Student: What surface of the target does this minibinder cover? The target is bacterial 6,7-dimethyl-8-ribityllumazine synthase.

Target sequence: MQVHEILGEPTGGGRRVGVVVASFNRVITDGLLAGALEALEAAGTEQVTVVRVPGSLEVPLAARRLAQTGYDAVVAIGAVIKGETDHYEHVGSQSIAGIASVSLSSGVPVGNAILTVTEFEHARDRSLPGPANKGLEAAKAVLAMVDALEKIG

Starting binder: GNSDRERALRLATEARRLMVEYKRTGDKRLAERAKAIIEELKALKERNPSSPMFNKLEVEFLMRAVEKGSTLFILRYLEGMIDEVRKPQ

This is the structural model for those sequences.
């Protein structure tokens, strides 16, 4: 039995990446955006387009339009914190399910940086500079996916 | 007051301009000047603890980004601060 292993490298050369960022909980989502932008810049990404939307429920539709427009990858950014909406569990789960659906239906990777947390401090800690920043992680993951999909063929 | 709001807008705008130029040139003197302006923004918020305008300025996140030297974070937080100051109060 011969095993062939494909490893997607998070390289941005020649890539156009869309970033959808929710304005709700803006200080958190701007930190996630900054982390995503750091990762995309370090990867040598050719073009980044940032689309601001009101909240996490609006992220999937914008991500779908970016995927349809010909972006190679999309990073989806939001923050849903318990107690800021009556239905935070539904907002989080529906937003994440929506971006997963966009990715599967379009074939364009959509990176998940939509935080769903019970405490503001958990959102803060995941949005600060450093390797725990979920925007940074999502951007690296989506670039790795673009490369892996190309290698699959 | 309105003069504090105008001062906050000027300070955040100038700090952002300096950080953009620092990112382009690598000139650390620009970053140092931007940091001094950000310290003044912190002082301005501290002098206005009851002002509704300053309640939403997340100066603590900005100061943490400055301490880490995280240029893209500083830029994003300054842009958010500018937008918040411009909102009708």
């Amino acid at each position: 039995m011969q095993v062939h292993e494909i490893l997607g490298e998070p390289t941005g050369g020649g890539r156009r990446v869309g970033v959808v960022v929710a304005s709700f909980n803006r200080v958190i989502t701007d930190g996630l955006l900054a982390g995503a932008l750091e990762a995309l810049e370090a990867a040598g990404t050719e073009q980044v387009t940032v689309v601001r939307v009101p909240g996490s429920l609006e992220v999937p539709l914008a991500a779908r339009r970016l995927a349809q427009t010909g972006y190679d990858a999309v990073v989806a950014i939001g923050a849903v914190i318990k107690g800021e909406t009556d239905h935070y569990e539904h907002v989080g789960s529906q937003s994440i399910a929506g971006i997963a659906s966009v990715s599967l239906s379009s074939g364009v990777p959509v990176g998940n940086a939509i935080l769903t947390v019970t405490e503001f401090e958990h959102a803060r800690d995941r949005s600060l500079p450093g390797p725990a920043n979920k925007g940074l992680e999502a951007a690296k993951a989506v670039l790795a996916m673009v490369d892996a999909l190309e290698k699959i063929g | 007051g309105n003069s504090d709001r105008e001062r906050a807008l000027r300070l955040a705008t100038e700090a952002r301009r300096l950080m953009v130029e620092y990112k382009r040139t690598g000139d650390k003197r620009l970053a140092e000047r931007a940091k001094a302006i950000i310290e003044e923004l912190k002082a301005l918020k501290e002098r206005n603890p009851s002002s509704p305008m300053f309640n939403k300025l997340e100066v603590e996140f900005l100061m943490r980004a400055v301490e880490k030297g995280s240029t893209l974070f500083i830029l994003r937080y300054l842009e958010g601060m500018i937008d918040e100051v411009r909102k009708p109060q």

Tutor: It covers a mostly helical patch: the stretch from Arg26 to Glu41, together with Phe120, Arg124, Ser127 and a loop carrying Leu128 and Pro129. All the structures and binding changes here are computed predictions, not measurements.

Student: With the starting binder as the running best, what does p.Arg76Trp do?

Tutor: Binder Arg76, in helix 5, lies against target Ala34 and Leu33, near the like charge of Arg52. Predicted affinity is far lower with tryptophan. No reliable binding arrangement emerges, perhaps because the rigid ring is too bulky here.

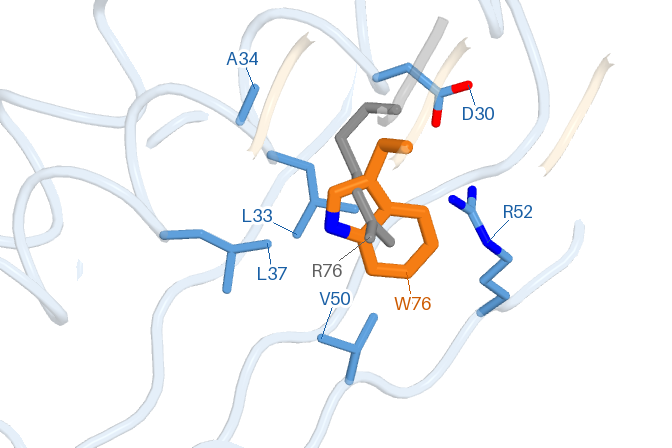
Binder swap p.Arg76Trp near target Leu33, Ala34 and Arg52, with the old side chain gray, the new one orange and target residues blue. Only one of the repeated predictions is pictured each time, with dashes for its possible hydrogen bonds; only those that persist from model to model count as bonds in the text.

Student: And p.Asp83Leu?

Tutor: Binder Asp83, further along helix 5, forms a salt bridge with target Arg26. The swap leaves predicted affinity about the same. Leucine meets target Arg52 instead, while binder Glu58 pairs with Arg26, which may compensate. Asp83 stays.

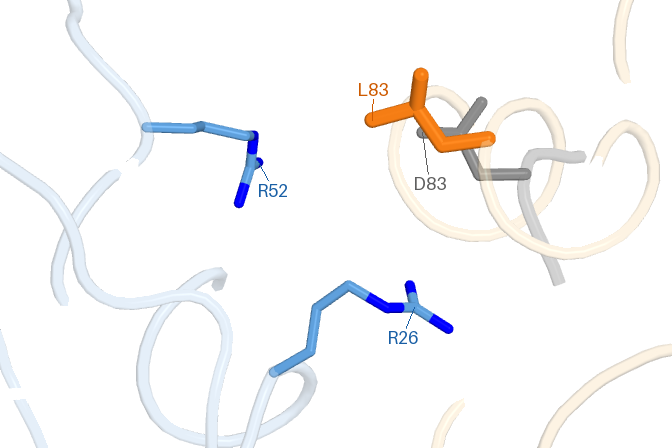
Binder swap p.Asp83Leu with target Arg26 and Arg52.

Student: What about p.Phe73Asp?

Tutor: Binder Phe73, also in helix 5, rests on target Gly31, Ala34, Gly35, Glu38, Leu128 and Pro129. This mutant has much lower predicted affinity and cannot be placed with confidence. Burying a negative charge in a largely nonpolar site is probably costly.

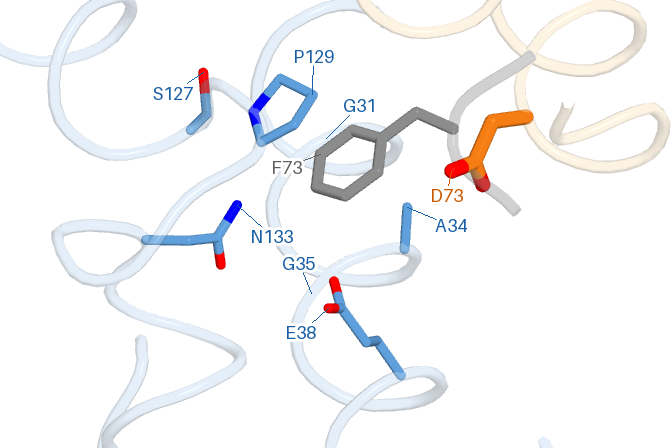
Binder swap p.Phe73Asp with target Gly31, Ala34, Glu38 and Pro129.

Student: How does p.Glu79Gln fare?

Tutor: Binder Glu79, in helix 5, only grazes target Arg26. Predicted affinity is essentially unchanged, and the swap is not kept. Glutamine is just as peripheral, which likely explains it.

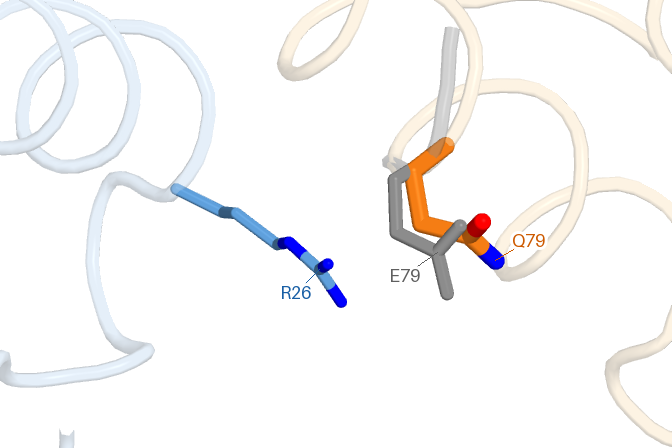
Binder swap p.Glu79Gln with target Arg26.

Student: What happens with p.Arg64Glu?

Tutor: Binder Arg64, in helix 4, leans on target Leu128. Predicted affinity is higher, making this mutant the running best. Glutamate keeps that contact, and binder Lys68 gains a hydrogen bond to the backbone of target Pro129. A negative charge may also sit better near target Arg124.

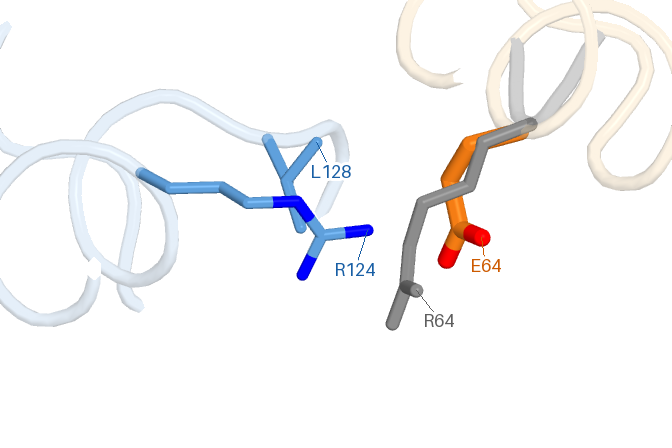
Binder swap p.Arg64Glu with target Arg124 and Leu128.

Student: On that background, what of p.Phe61His/p.Phe73Trp/p.Asp83Thr?

Tutor: Binder Phe61, in helix 4, touches target Val27, Ile28, Phe120, Arg124 and Leu128. Binder Phe73 covers the site around target Gly31, and binder Asp83 pairs with target Arg26. Together the swaps give far lower predicted affinity, with no dependable complex. Tryptophan may crowd its site, but no single swap can be blamed.

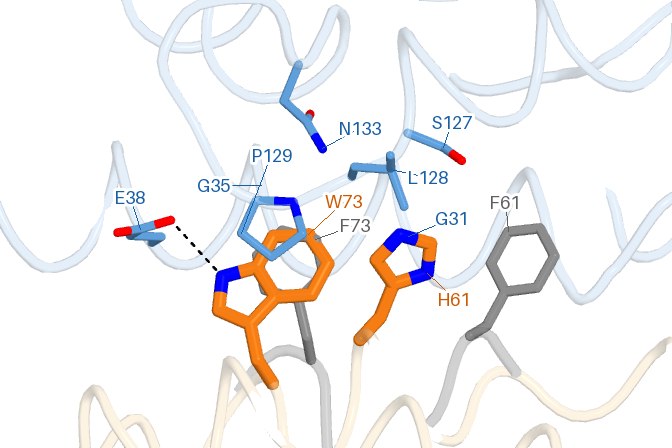
Binder swaps p.Phe61His/p.Phe73Trp with target Gly31, Gly35, Leu128 and Pro129.

Student: And p.Phe61Trp/p.Phe73Met/p.Asp83Thr?

Tutor: These replace the same two packed rings and salt-bridging aspartate. Again predicted affinity is much lower. The binder's position is uncertain, so contacts cannot tell us why.

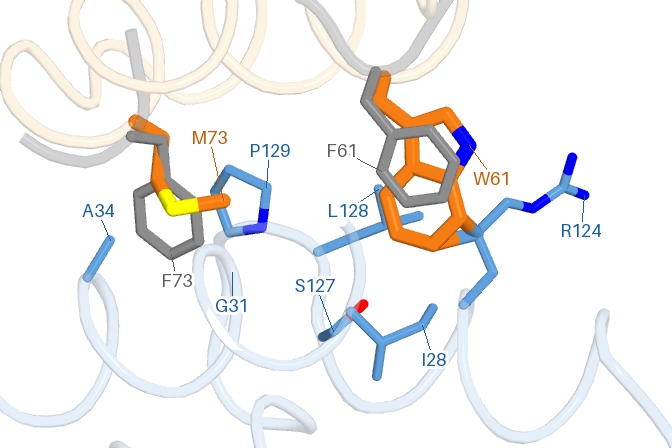
Binder swaps p.Phe61Trp/p.Phe73Met with target Ile28, Gly31, Arg124 and Leu128.

Student: What does p.Lys23Arg do?

Tutor: Binder Lys23, in helix 1, makes a salt bridge to target Glu41. Predicted affinity holds steady. Arginine makes the same bridge, so either positive side chain seems adequate, and lysine stays.

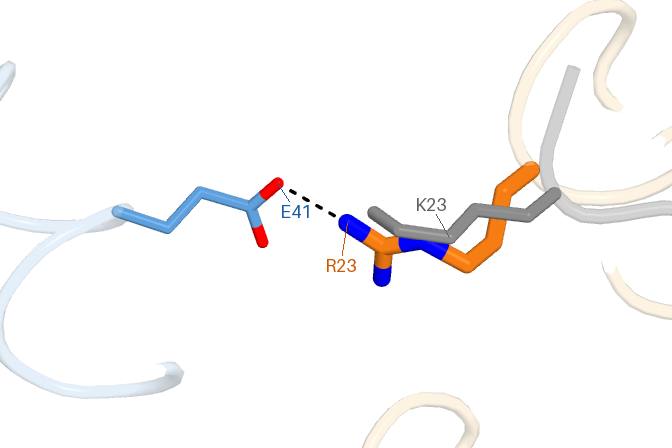
Binder swap p.Lys23Arg with target Glu41.

Student: How about p.Glu58Pro/p.Phe61Glu/p.Glu79Gln?

Tutor: Binder Glu58, in a loop, touches target Val27, while binder Phe61 spans the patch from target Val27 to Leu128, and binder Glu79 brushes target Arg26. There is little change in predicted affinity, so none is carried forward. Proline and glutamine keep their predecessors' contacts. Binder Glu61 loses target Ile28 and Phe120 but forms a salt bridge with Arg124, possibly offsetting the lost packing.

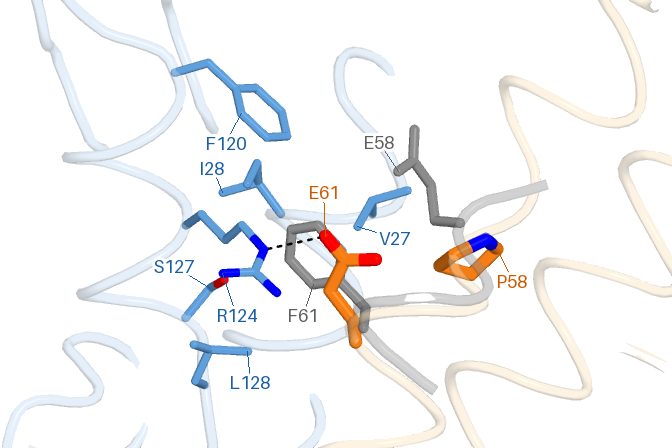
Binder swaps p.Glu58Pro/p.Phe61Glu with target Val27, Ile28, Phe120 and Arg124.

Student: What comes of p.Lys68Arg/p.Phe73Gln/p.Tyr77Val?

Tutor: Binder Lys68, in helix 4, hydrogen-bonds to target Pro129. Binder Phe73 and its helix 5 neighbor Tyr77 both lie over target Gly31, with the tyrosine also reaching target Val27. Predicted affinity ends up far lower, without a convincing bound structure. Losing both rings may leave that surface poorly covered, though the swaps' effects are not separated.

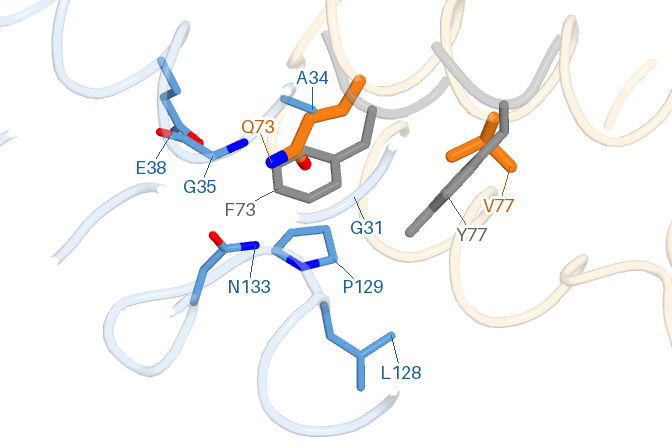
Binder swaps p.Phe73Gln/p.Tyr77Val with target Gly31, Ala34, Leu128 and Pro129.

Student: And p.Tyr77Gln?

Tutor: This replaces the binder ring resting on target Val27 and Gly31. The result is much lower predicted affinity. Glutamine hydrogen-bonds to the Val27 backbone, but that apparently cannot make up for the ring's packing.

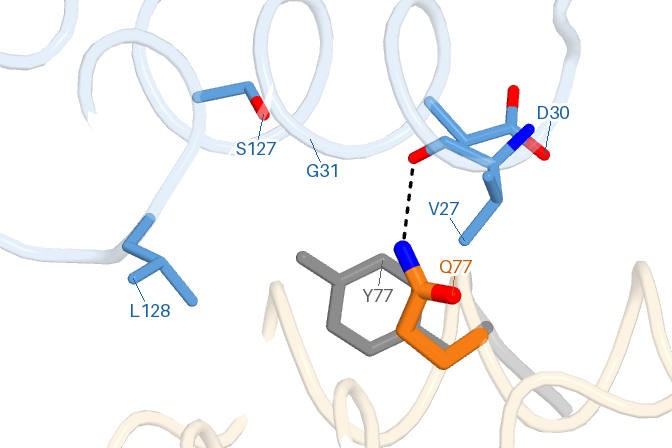
Binder swap p.Tyr77Gln with target Val27, Asp30 and Gly31.

Student: What about p.Tyr77Val alone?

Tutor: The same tyrosine contacts with target Val27 and Gly31 are in play. Predicted affinity is far lower here too, and the binder finds no clear placement. Being nonpolar seems insufficient, as valine probably lacks the ring's reach and breadth.

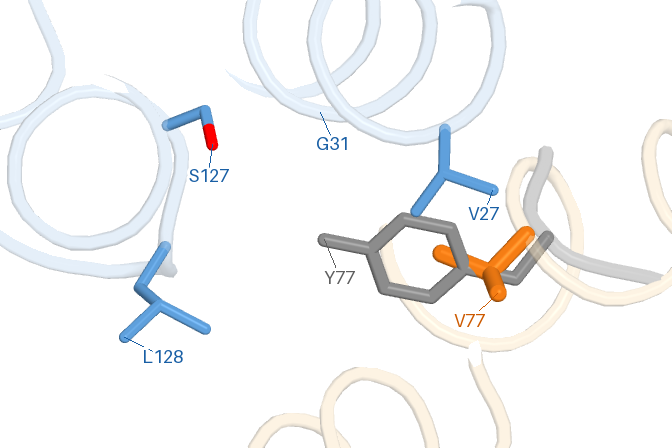
Binder swap p.Tyr77Val with target Val27, Gly31, Ser127 and Leu128.

Student: How does p.Phe73His fare?

Tutor: In the running best, binder Phe73 sits against target Gly31, Ala34, Gly35, Leu128 and Pro129. With histidine, predicted affinity is far higher, and this mutant becomes the running best. It keeps most of that packing and hydrogen-bonds to the backbones of target Gly31 and Ser127, although binder Lys68 loses its hydrogen bond. A compact polar ring probably fills the site while satisfying backbone groups that phenylalanine cannot.

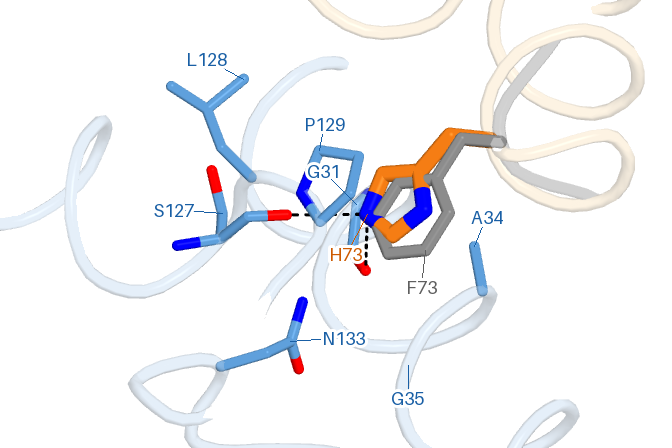
Binder swap p.Phe73His with target Gly31, Ala34, Ser127 and Pro129.

Student: From there, what does p.Lys23Asn/p.Tyr77Asn/p.Asp83Glu do?

Tutor: Binder Lys23 and Asp83 pair with target Glu41 and Arg26, respectively, and binder Tyr77 covers target Val27 and Gly31. Predicted affinity is much lower, and no trustworthy complex results. Losing the tyrosine is a plausible cause, given the single swaps there, but the others may contribute.

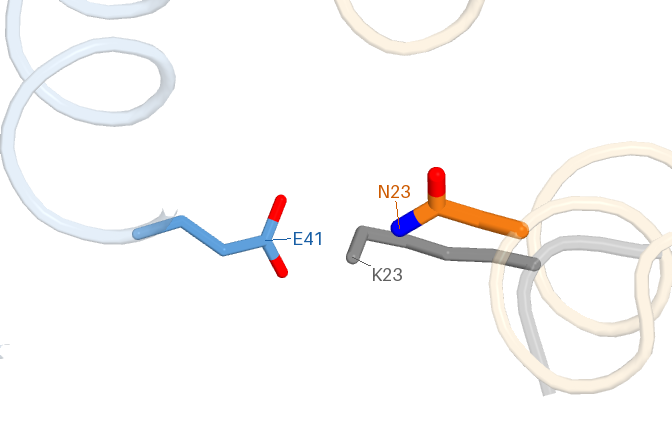
Binder swap p.Lys23Asn with target Glu41, the mutant overlaid on the earlier design's pose.

Student: And p.Phe61Tyr/p.Leu75Ile/p.Arg76Ile?

Tutor: Binder Phe61 occupies the patch around target Ile28 and Phe120, and binder Leu75, in helix 5, has no consistent target contact. Binder Arg76 touches target Asp30, Leu33 and Ala34, close to Arg52. Predicted affinity is higher, so all three swaps are kept. Tyrosine retains its patch except Phe120, and binder Ile75 still lacks a steady contact. Binder Ile76 preserves the packing without a positive charge beside target Arg52, and binder Tyr77 now reaches target Asp30. Relieved repulsion may help, but no swap can be credited alone.

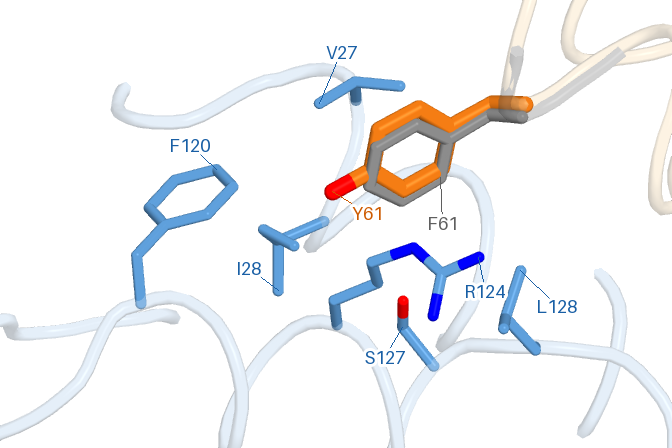
Binder swap p.Phe61Tyr with target Val27, Ile28, Phe120, Arg124 and Leu128.

Student: Which design ranks best overall?

Tutor: The one carrying p.Phe61Tyr/p.Arg64Glu/p.Phe73His/p.Leu75Ile/p.Arg76Ile, whose predicted affinity is far higher than the starting binder's.

Its sequence: GNSDRERALRLATEARRLMVEYKRTGDKRLAERAKAIIEELKALKERNPSSPMFNKLEVEYLMEAVEKGSTLHIIIYLEGMIDEVRKPQ

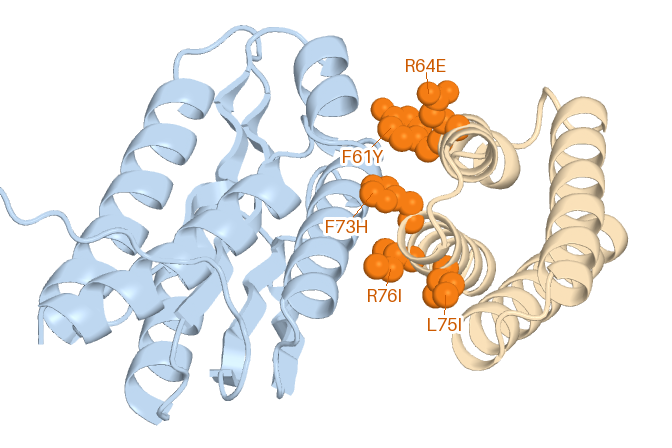
The whole final complex, with the target pale blue, the binder pale orange and side chains that differ from the start as orange spheres.

Student: So what does this target want from a binder?

Tutor: The predictions favor two binder rings over target Gly31: histidine at 73, combining packing with backbone hydrogen bonds, and tyrosine at 77. Around them, they favor glutamate over arginine at binder position 64 and, as part of a combined change, isoleucine at 76 and tyrosine at 61. Glutamate at 61 also appears tolerated in combination. Binder positions 23, 79 and 83 each accept a swap with little predicted effect. The predictions argue against aspartate at 73, bulky tryptophan at 76, and trading the ring at 77 for a smaller side chain.